Interviewer: The target is the endoribonuclease L-PSP from Lysinibacillus, with this sequence: MNIEAKIKQLGFDLTNYKRDGNKKFAAIITDIDTIYVSGHAAKYKNELLFPGIVGREVTVSQAKEAMVCALFNCLATVKDEIKSLDNIKSFLHIKCYVAIEDSLYNELPEISDYLTDKLYEIFEEKGTHTRTTVGVNVLPGNTAVEVEMILKILEEIE

The starting design is a 63-residue minibinder: MTEREKRMKAFAREVVRERMADLGYEPDEYVAAIFVLPGGRIAVMVLTPTEFIAYEIEFSEDQ

The predicted pose of the binder on its target:
């Protein structure tokens, strides 16, 4: 019994880590040692965590949690592509989008800081990254946050 | 975060530790994200280097 079957036997669900199929573009592209990851929403079991606009339906605290959810979805997509997250060499750039009312502009960097803190917790020094945070009116599917990233993997010499 | 949410997350962290130990993982071999949902539900996402695991936990204040 492989590890996935054992996980399902214990009652766990492996379904929430990869975008389900918009077939018009790729969720991830690898170019030599550079990986481009499409934006991932804060989805859990095919539904959005905390959908809406920060400052209306979504609190700042919920947006911080949604940011970590989106990060985990990106990492799950990367794991499927490179087979192990240990193969990540470094993060080059992370872009964070937040659907947010303009009166909460001071909260934008604090929302994405929650993602940054989680990356350092997971990857320590390898979690160093450049970052852009942008407030927007609305995100696809009414997610409160979305994350895209560019990263490098460890090269293999053949 | 409310005091109830703090208790829910603390409970969930212990459940995660126990379940990951049942799968053979030590605490330094995974990271977890824990989300409090409406109705006393708790969503969990766990990453190891090679696995991504998601599940829900029910919270009760009976204990």
């Amino acid at each position: 019994m492989n590890i996935e079957a054992k996980i399902k036997q214990l009652g766990f669900d492996l379904t929430n880590y990869k975008r389900d199929g918009n077939k018009k573009f790729a969720a991830i592209i690898t170019d030599i040692d550079t990986i481009y990851v499409s934006g991932h929403a804060a989805k859990y079991k095919n539904e959005l965590l905390f959908p809406g606009i920060v400052g209306r339906e979504v609190t700042v605290s919920q947006a911080k949690e949604a940011m970590v959810c989106a990060l985990f979805n990106c990492l799950a997509t990367v794991k499927d592509e490179i087979k192990s997250l240990d193969n990540i060499k470094s993060f080059l750039h992370i872009k964070c989008y937040v659907a947010i009312e303009d009166s909460l502009y001071n909260e934008l960097p604090e929302i994405s800081d929650y993602l940054t803190d989680k990356l350092y917790e997971i990857f320590e020094e390898k979690g160093t990254h450049t970052r852009t945070t942008v407030g927007v009116n609305v995100l696809p599917g009414n997610t409160a946050v979305e994350v895209e990233m560019i990263l490098k993997i460890l090269e293999e010499i053949e | 975060m409310t005091e109830r949410e703090k208790r829910m997350k603390a409970f969930a962290r212990e459940v995660v530790r126990e379940r990951m130990a049942d799968l053979g993982y030590e605490p330094d071999e995974y990271v977890a994200a824990i989300f409090v949902l409406p109705g006393g539900r708790i969503a969990v996402m766990v990453l190891t280097p090679t696995e991504f695991i998601a599940y829900e936990i029910e919270f009760s204040e009976d204990q």

Where does it sit?

Designer: The structures and the effects of each mutation are computed, with nothing measured. The binder lays three strands and a helix against the target. Its first two strands cover a largely hydrophobic surface around the target's Cys69, Phe72 and Leu75. Its third strand runs past the target's Asp13 and Tyr44, while its helix covers the target's Ile7, Leu10 and Phe12.

Interviewer: Is P49K with A54E a predicted upgrade?

Designer: Yes, an upgrade, and it becomes the best design so far. In a binder loop, Lys49 keeps proline's backbone hydrogen bond to the target's Leu85 and adds a salt bridge to Asp86. On the third strand, Ala54 offers only a backbone bond to the target's Asp13. Glu54 trades that for hydrogen bonds to the target's Tyr17 and Lys45 backbone, and packs against both residues and Tyr44. A few neighboring contacts go, but the new polar ones plausibly outweigh them. Either mutation could be responsible.

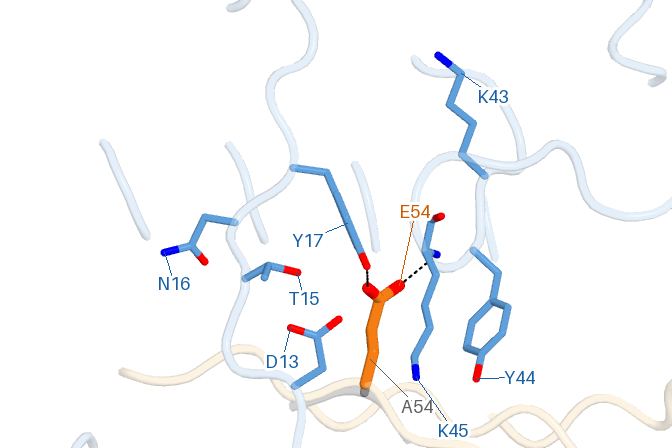
A54E, with the old side chain in gray, the new one in orange and target residues, including Tyr17, Tyr44 and Lys45, in blue. The close-ups each come from a single predicted structure, whose polar contacts are dashed; some don't hold up in repeat predictions, and the text doesn't count them.

Interviewer: By your best estimate, does F35Y with E56Q strengthen, weaken or preserve binding?

Designer: Weakens it greatly, by this estimate. The variant has no reliable pose, so I can only reason from the old contacts. Phe35, on the binder's first strand, rests against the target's Leu49, Glu65 and Cys69, where a hydroxyl may be hard to accommodate. Glu56, on the third strand, only grazes the target's Tyr44 and Lys45, but glutamine removes a negative charge near that lysine.

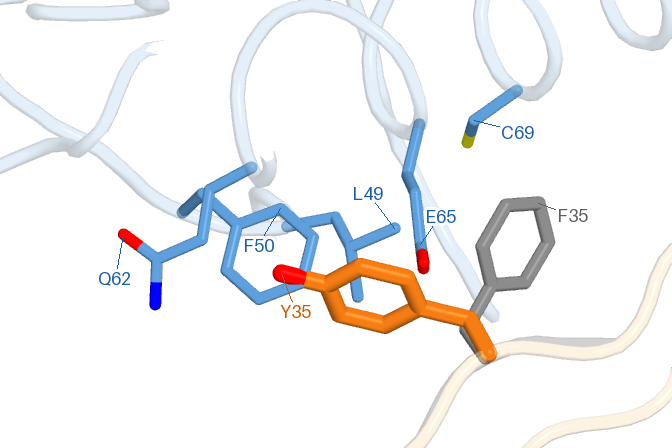
F35Y laid onto the earlier design's pose, near the target's Leu49, Glu65 and Cys69.

Interviewer: Are I53F and Y55M tolerated together without loss of predicted affinity?

Designer: Yes, and predicted affinity even improves, so both are carried forward. On the third strand, Ile53 touches the target's Ile7, whereas the larger Phe53 reaches Phe12 too. Met55 keeps tyrosine's packing on the target's Phe12 and its backbone bond to Tyr44. The binder's helix also gains contacts with the target's Leu10 and Phe12, suggesting that the pair lets this hydrophobic cluster close more snugly.

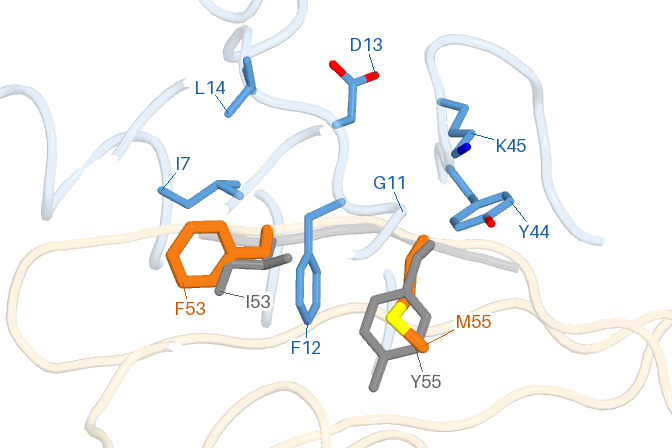
I53F and Y55M beside the target's Ile7, Phe12 and Tyr44.

Interviewer: Does F52L with F53Q cost us any predicted binding?

Designer: Yes, a great deal of predicted binding is lost, and no convincing pose emerges. The binder's Phe52 lies against the target's Arg19 and Ala76, and Phe53 against Ile7 and Phe12. Shrinking one and making the other polar probably strips hydrophobic support from the third strand.

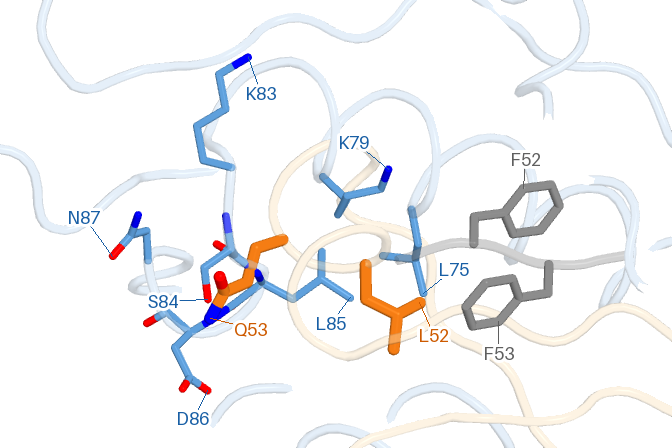
F52L and F53Q laid onto the earlier design's pose, with the target's Leu75, Lys79 and Leu85 among the residues drawn.

Interviewer: How does predicted affinity change with L23I and F52Y?

Designer: It holds steady, so neither is adopted. In the binder's helix, Ile23 keeps leucine's contacts with the target's Ile7 and Phe12 but loses Lys6 and Leu10. Tyr52 stays on the target's Ala76 and exchanges Arg19 for Thr15. Keeping a hydrophobic side chain and an aromatic ring seems sufficient.

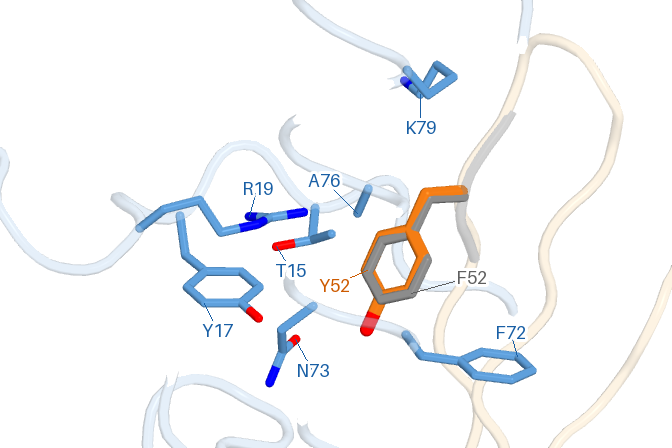
F52Y near the target's Thr15, Arg19 and Ala76.

Interviewer: Is V44A with T48L an upgrade in the predictions?

Designer: No, a large downgrade. The binder's position 44, on the second strand, only brushes the target's Tyr44 before and after, and the same goes for loop position 48 and the target's Leu85. The contacts don't explain it, though the binder's own fold may suffer.

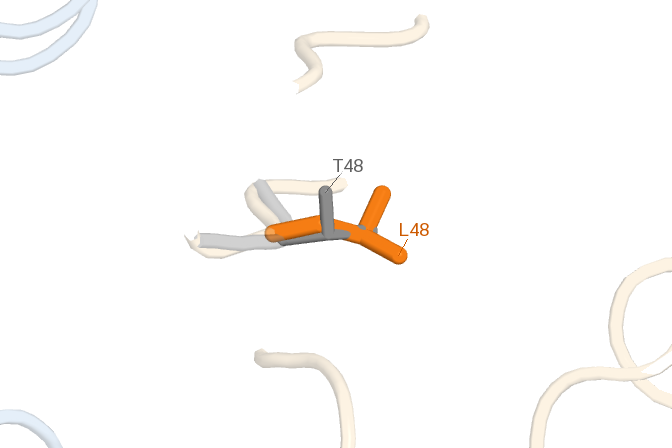
T48L, with no target residue close enough to be drawn.

Interviewer: What is your estimate for binding with R19Q and F35Y?

Designer: Much weaker, by this estimate. In the binder's helix, Arg19 hydrogen-bonds to the backbone of the target's Leu10 and packs on Leu10 and Phe12. Gln19 keeps only Phe12, and nearby packing thins out. Tyr35 gains a hydrogen bond to the target's Cys69 backbone but loses Val68. Both variants containing F35Y fare badly, which makes the hydroxyl suspect, although each has a second mutation.

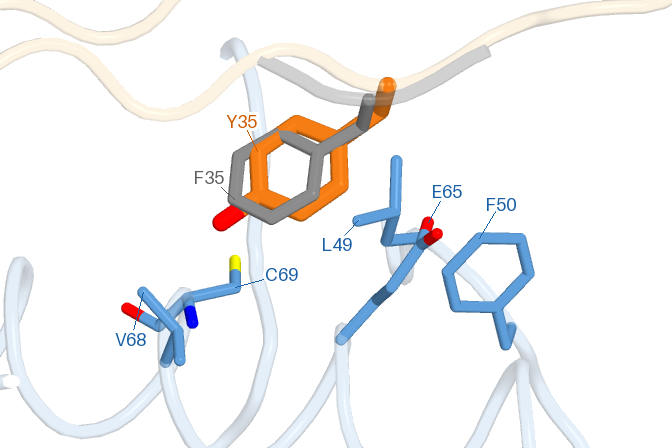
F35Y among the target's Leu49, Glu65, Val68 and Cys69.

Interviewer: Is V46T with E51D tolerated, as modelled?

Designer: No, predicted affinity drops sharply, and the pose becomes uncertain. The binder's Val46, on the second strand, hardly meets the target's Phe12, and Glu51, on the third, hardly meets Lys79. Such faint contacts explain little. Threonine might put a hydroxyl where the binder needs nonpolar packing.

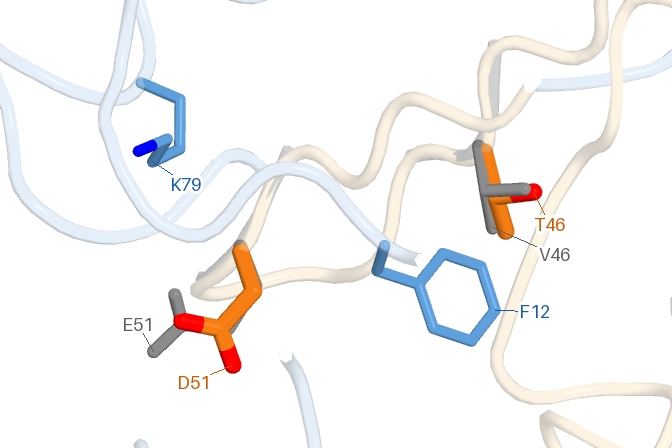
V46T and E51D laid onto the earlier design's pose, with the target's Phe12 and Lys79.

Interviewer: Does E54D alone cost anything in predicted binding?

Designer: Yes, the predicted loss is large. In the best design so far, the binder's Glu54 has regained the backbone bond to the target's Asp13. Asp54 keeps that and the packing on the target's Tyr44 and Lys45, but loses the hydrogen bonds to Tyr17 and the Lys45 backbone. With the same charge and one carbon fewer, it points to reach as the issue.

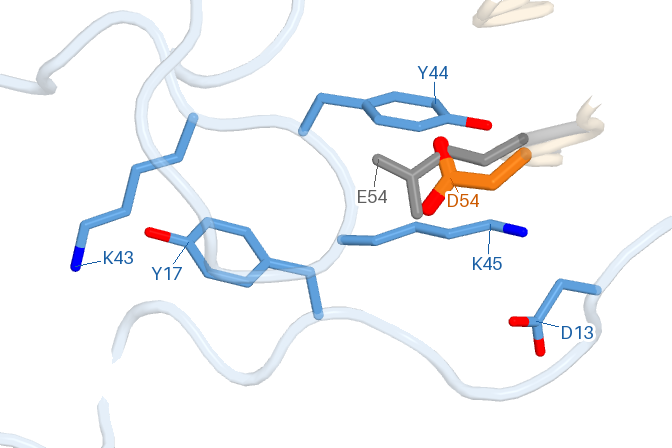
E54D near the target's Asp13, Tyr17, Tyr44 and Lys45.

Interviewer: Describe the change in predicted affinity from E56D.

Designer: It rises, making this the best design so far. The binder's Glu56 has just a backbone hydrogen bond to the target's Tyr44. Asp56 keeps it, adds another bond to Tyr44, and packs against Lys45 with a salt bridge. Here the shorter side chain appears to put the charge where the target can use it.

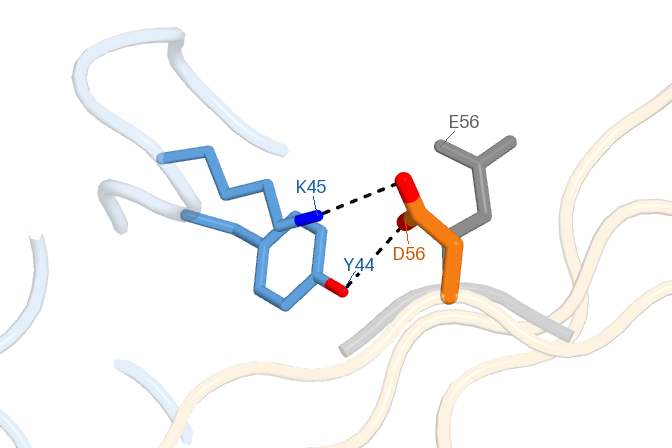
E56D beside the target's Tyr44 and Lys45.

Interviewer: Is E51D by itself a predicted upgrade?

Designer: No, more of a sidegrade, and it isn't kept. Either acid only skims the target's Lys79. That shifts suspicion for the earlier paired loss toward V46T, although the background now includes E56D.

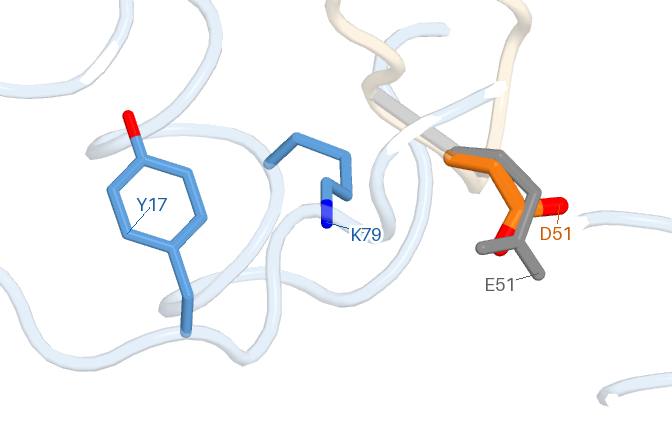
E51D with the target's Tyr17 and Lys79.

Interviewer: Would you expect G40N with E51D to strengthen, weaken or preserve binding?

Designer: Preserve it, by this estimate, so the best design so far stands. Binder loop position 40 has no lasting target contact as glycine or asparagine, and Asp51 again stays at the fringe of the target's Lys79.

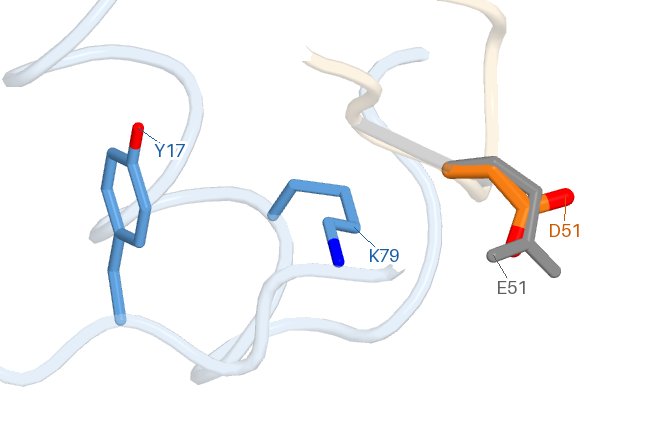
E51D, from the variant that also carries G40N, near the target's Tyr17 and Lys79.

Interviewer: Is F11Y tolerated without loss of predicted affinity?

Designer: Yes, with predicted affinity essentially unchanged, and it isn't adopted. Neither ring at this position in the binder's helix touches the target consistently, so the hydroxyl has little to affect.

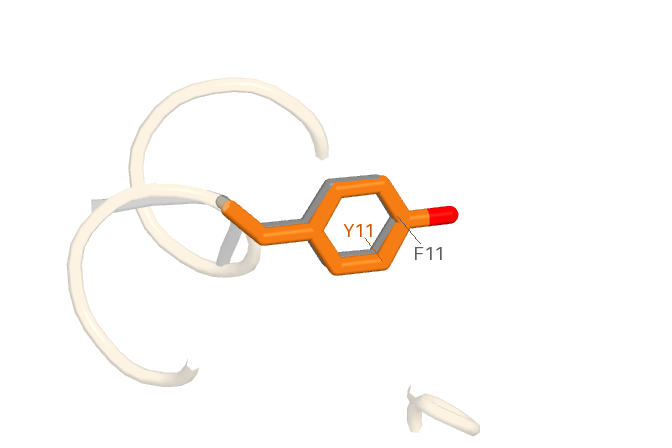
F11Y, with no target residue near enough to be drawn.

Interviewer: Do D22E and I34P together cost any modelled binding?

Designer: No cost; modelled binding holds, and neither is carried forward. In the binder's helix, Glu22 repeats aspartate's backbone bond to the target's Lys6 and its packing on Leu10. Position 34, on the first strand, remains marginal to the target's Glu65. Proline often disrupts strands, so I'd be wary of generalizing from this tolerance.

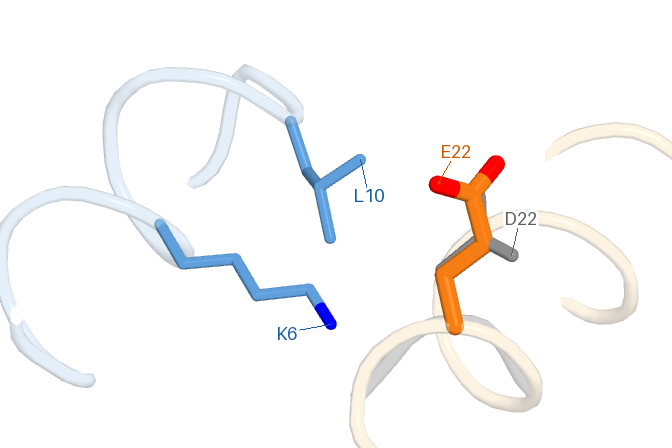
D22E beside the target's Lys6 and Leu10.

Interviewer: What happens to predicted affinity with L37M and M45F?

Designer: It falls. On the binder's first strand, Met37 contacts the target's Leu49 where leucine contacts Phe50. On the second, Phe45 keeps methionine's contacts with the target's Tyr44, Cys69 and Phe72 and adds Asn73. However, the binder's Glu54 loses its bond to the target's Lys45 backbone. The rigid ring may displace its neighbors, but I can't separate that from L37M.

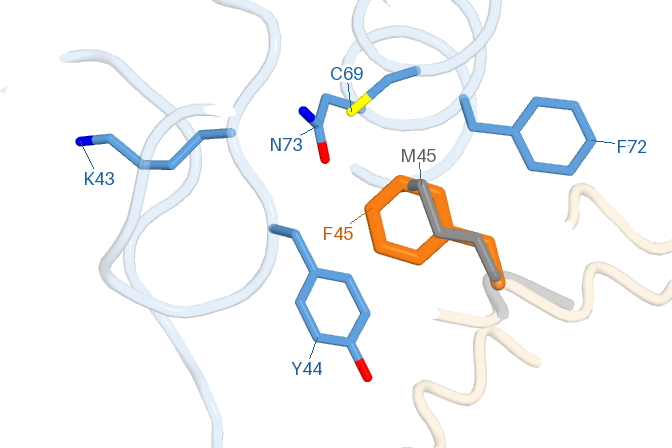
M45F among the target's Tyr44, Cys69, Phe72 and Asn73.

Interviewer: Is A33G with E54S a predicted upgrade?

Designer: No, a downgrade. On the binder's first strand, Gly33 lacks the methyl group that rests on the target's Phe72. Ser54 retains the target's Asp13 and Tyr44 but lets go of Lys45, and the binder's Asp56 loses its backbone bond to that tyrosine. Either truncation could contribute.

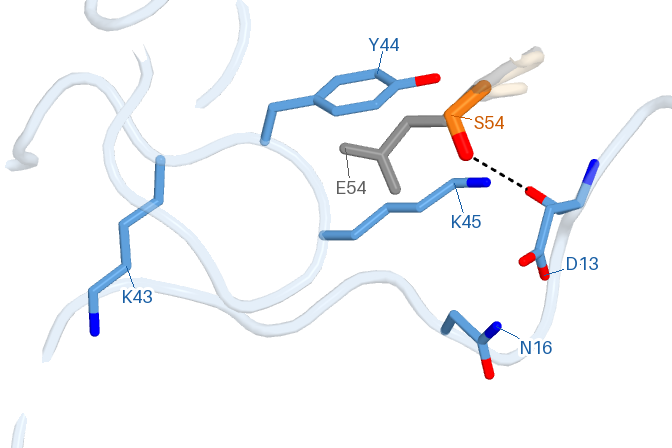
E54S near the target's Asp13, Tyr44 and Lys45.

Interviewer: With the binder's Asp56 in place, what is your estimate for E54D?

Designer: It weakens binding, by this estimate, though less severely than before. Asp54 still packs on the target's Tyr44 and Lys45 but loses the bonds to the Asp13 and Lys45 backbones. The pose shifts, and the binder's helix loses contacts with the target's Lys6 and Leu10. Every shorter replacement for Glu54 gives up the Lys45 backbone bond, supporting the idea that length matters.

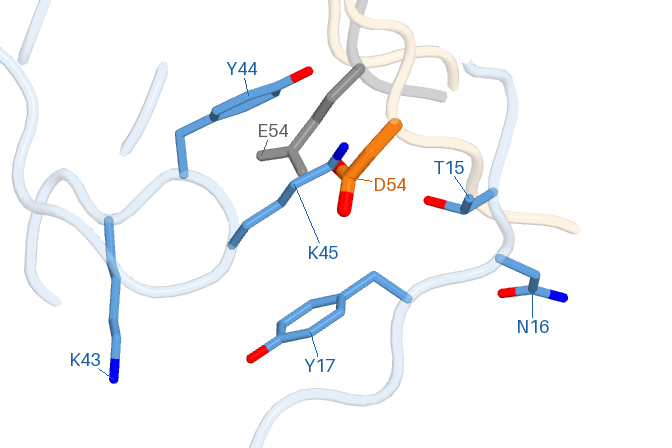
E54D with the target's Tyr17, Tyr44 and Lys45.

Interviewer: Is L23I with K49N tolerated in the predictions?

Designer: Yes, with predicted affinity about the same, so neither is kept. The binder's Ile23 again drops the target's Leu10 while holding Ile7 and Phe12. Asn49 keeps the backbone bond to the target's Leu85 and replaces the salt bridge to Asp86 with a hydrogen bond, so a positive charge seems dispensable there.

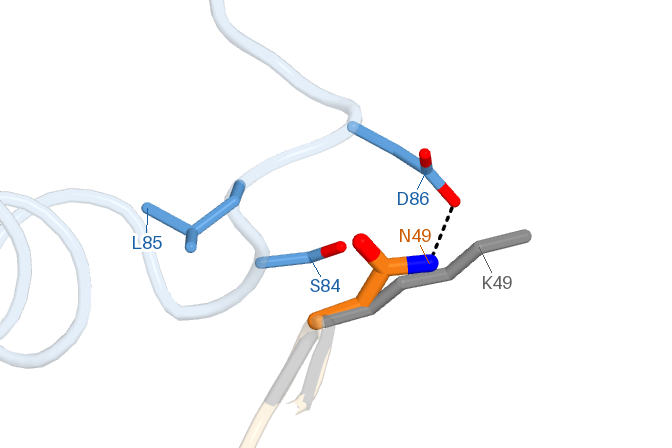
K49N beside the target's Ser84, Leu85 and Asp86.

Interviewer: Which design comes out best overall?

Designer: The one carrying P49K, I53F, A54E, Y55M and E56D. Its predicted binding is far better than the starting design's, with a confidently modelled interface. Its sequence is: MTEREKRMKAFAREVVRERMADLGYEPDEYVAAIFVLPGGRIAVMVLTKTEFFEMDIEFSEDQ

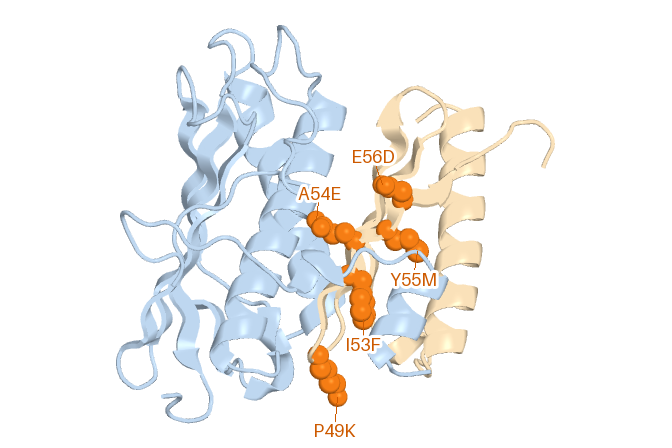
The whole final complex, with the target in pale blue, the binder in pale orange and the side chains that differ from the start as orange spheres.

Interviewer: What does this target want from a binder?

Designer: The predictions favor two hydrophobic patches with well-placed polar groups alongside. The binder's Val31, Ala33, Phe35, Met45 and Leu47 cover the surface around the target's Cys69 and Phe72. Its Met20, Leu23, Phe53 and Met55 gather around the target's Phe12, with Arg19 bonding to the neighboring Leu10 backbone. Binder position 52 accepts either aromatic ring tried, and position 49 appears content with lysine or asparagine facing the target's Asp86.

The clearest preferences lie at the target's Tyr44 and Lys45, where the predictions favor the longer glutamate at binder position 54 and the shorter aspartate at 56. They argue against shortening Glu54. Less certainly, because the mutations come in pairs, they discourage polar groups at binder positions 35, 46 and 53, extra bulk at 45, and the loss of Ala33 or Arg19. They also counsel care at binder positions 44 and 48, where a paired change lowers predicted binding sharply despite little contact with the target.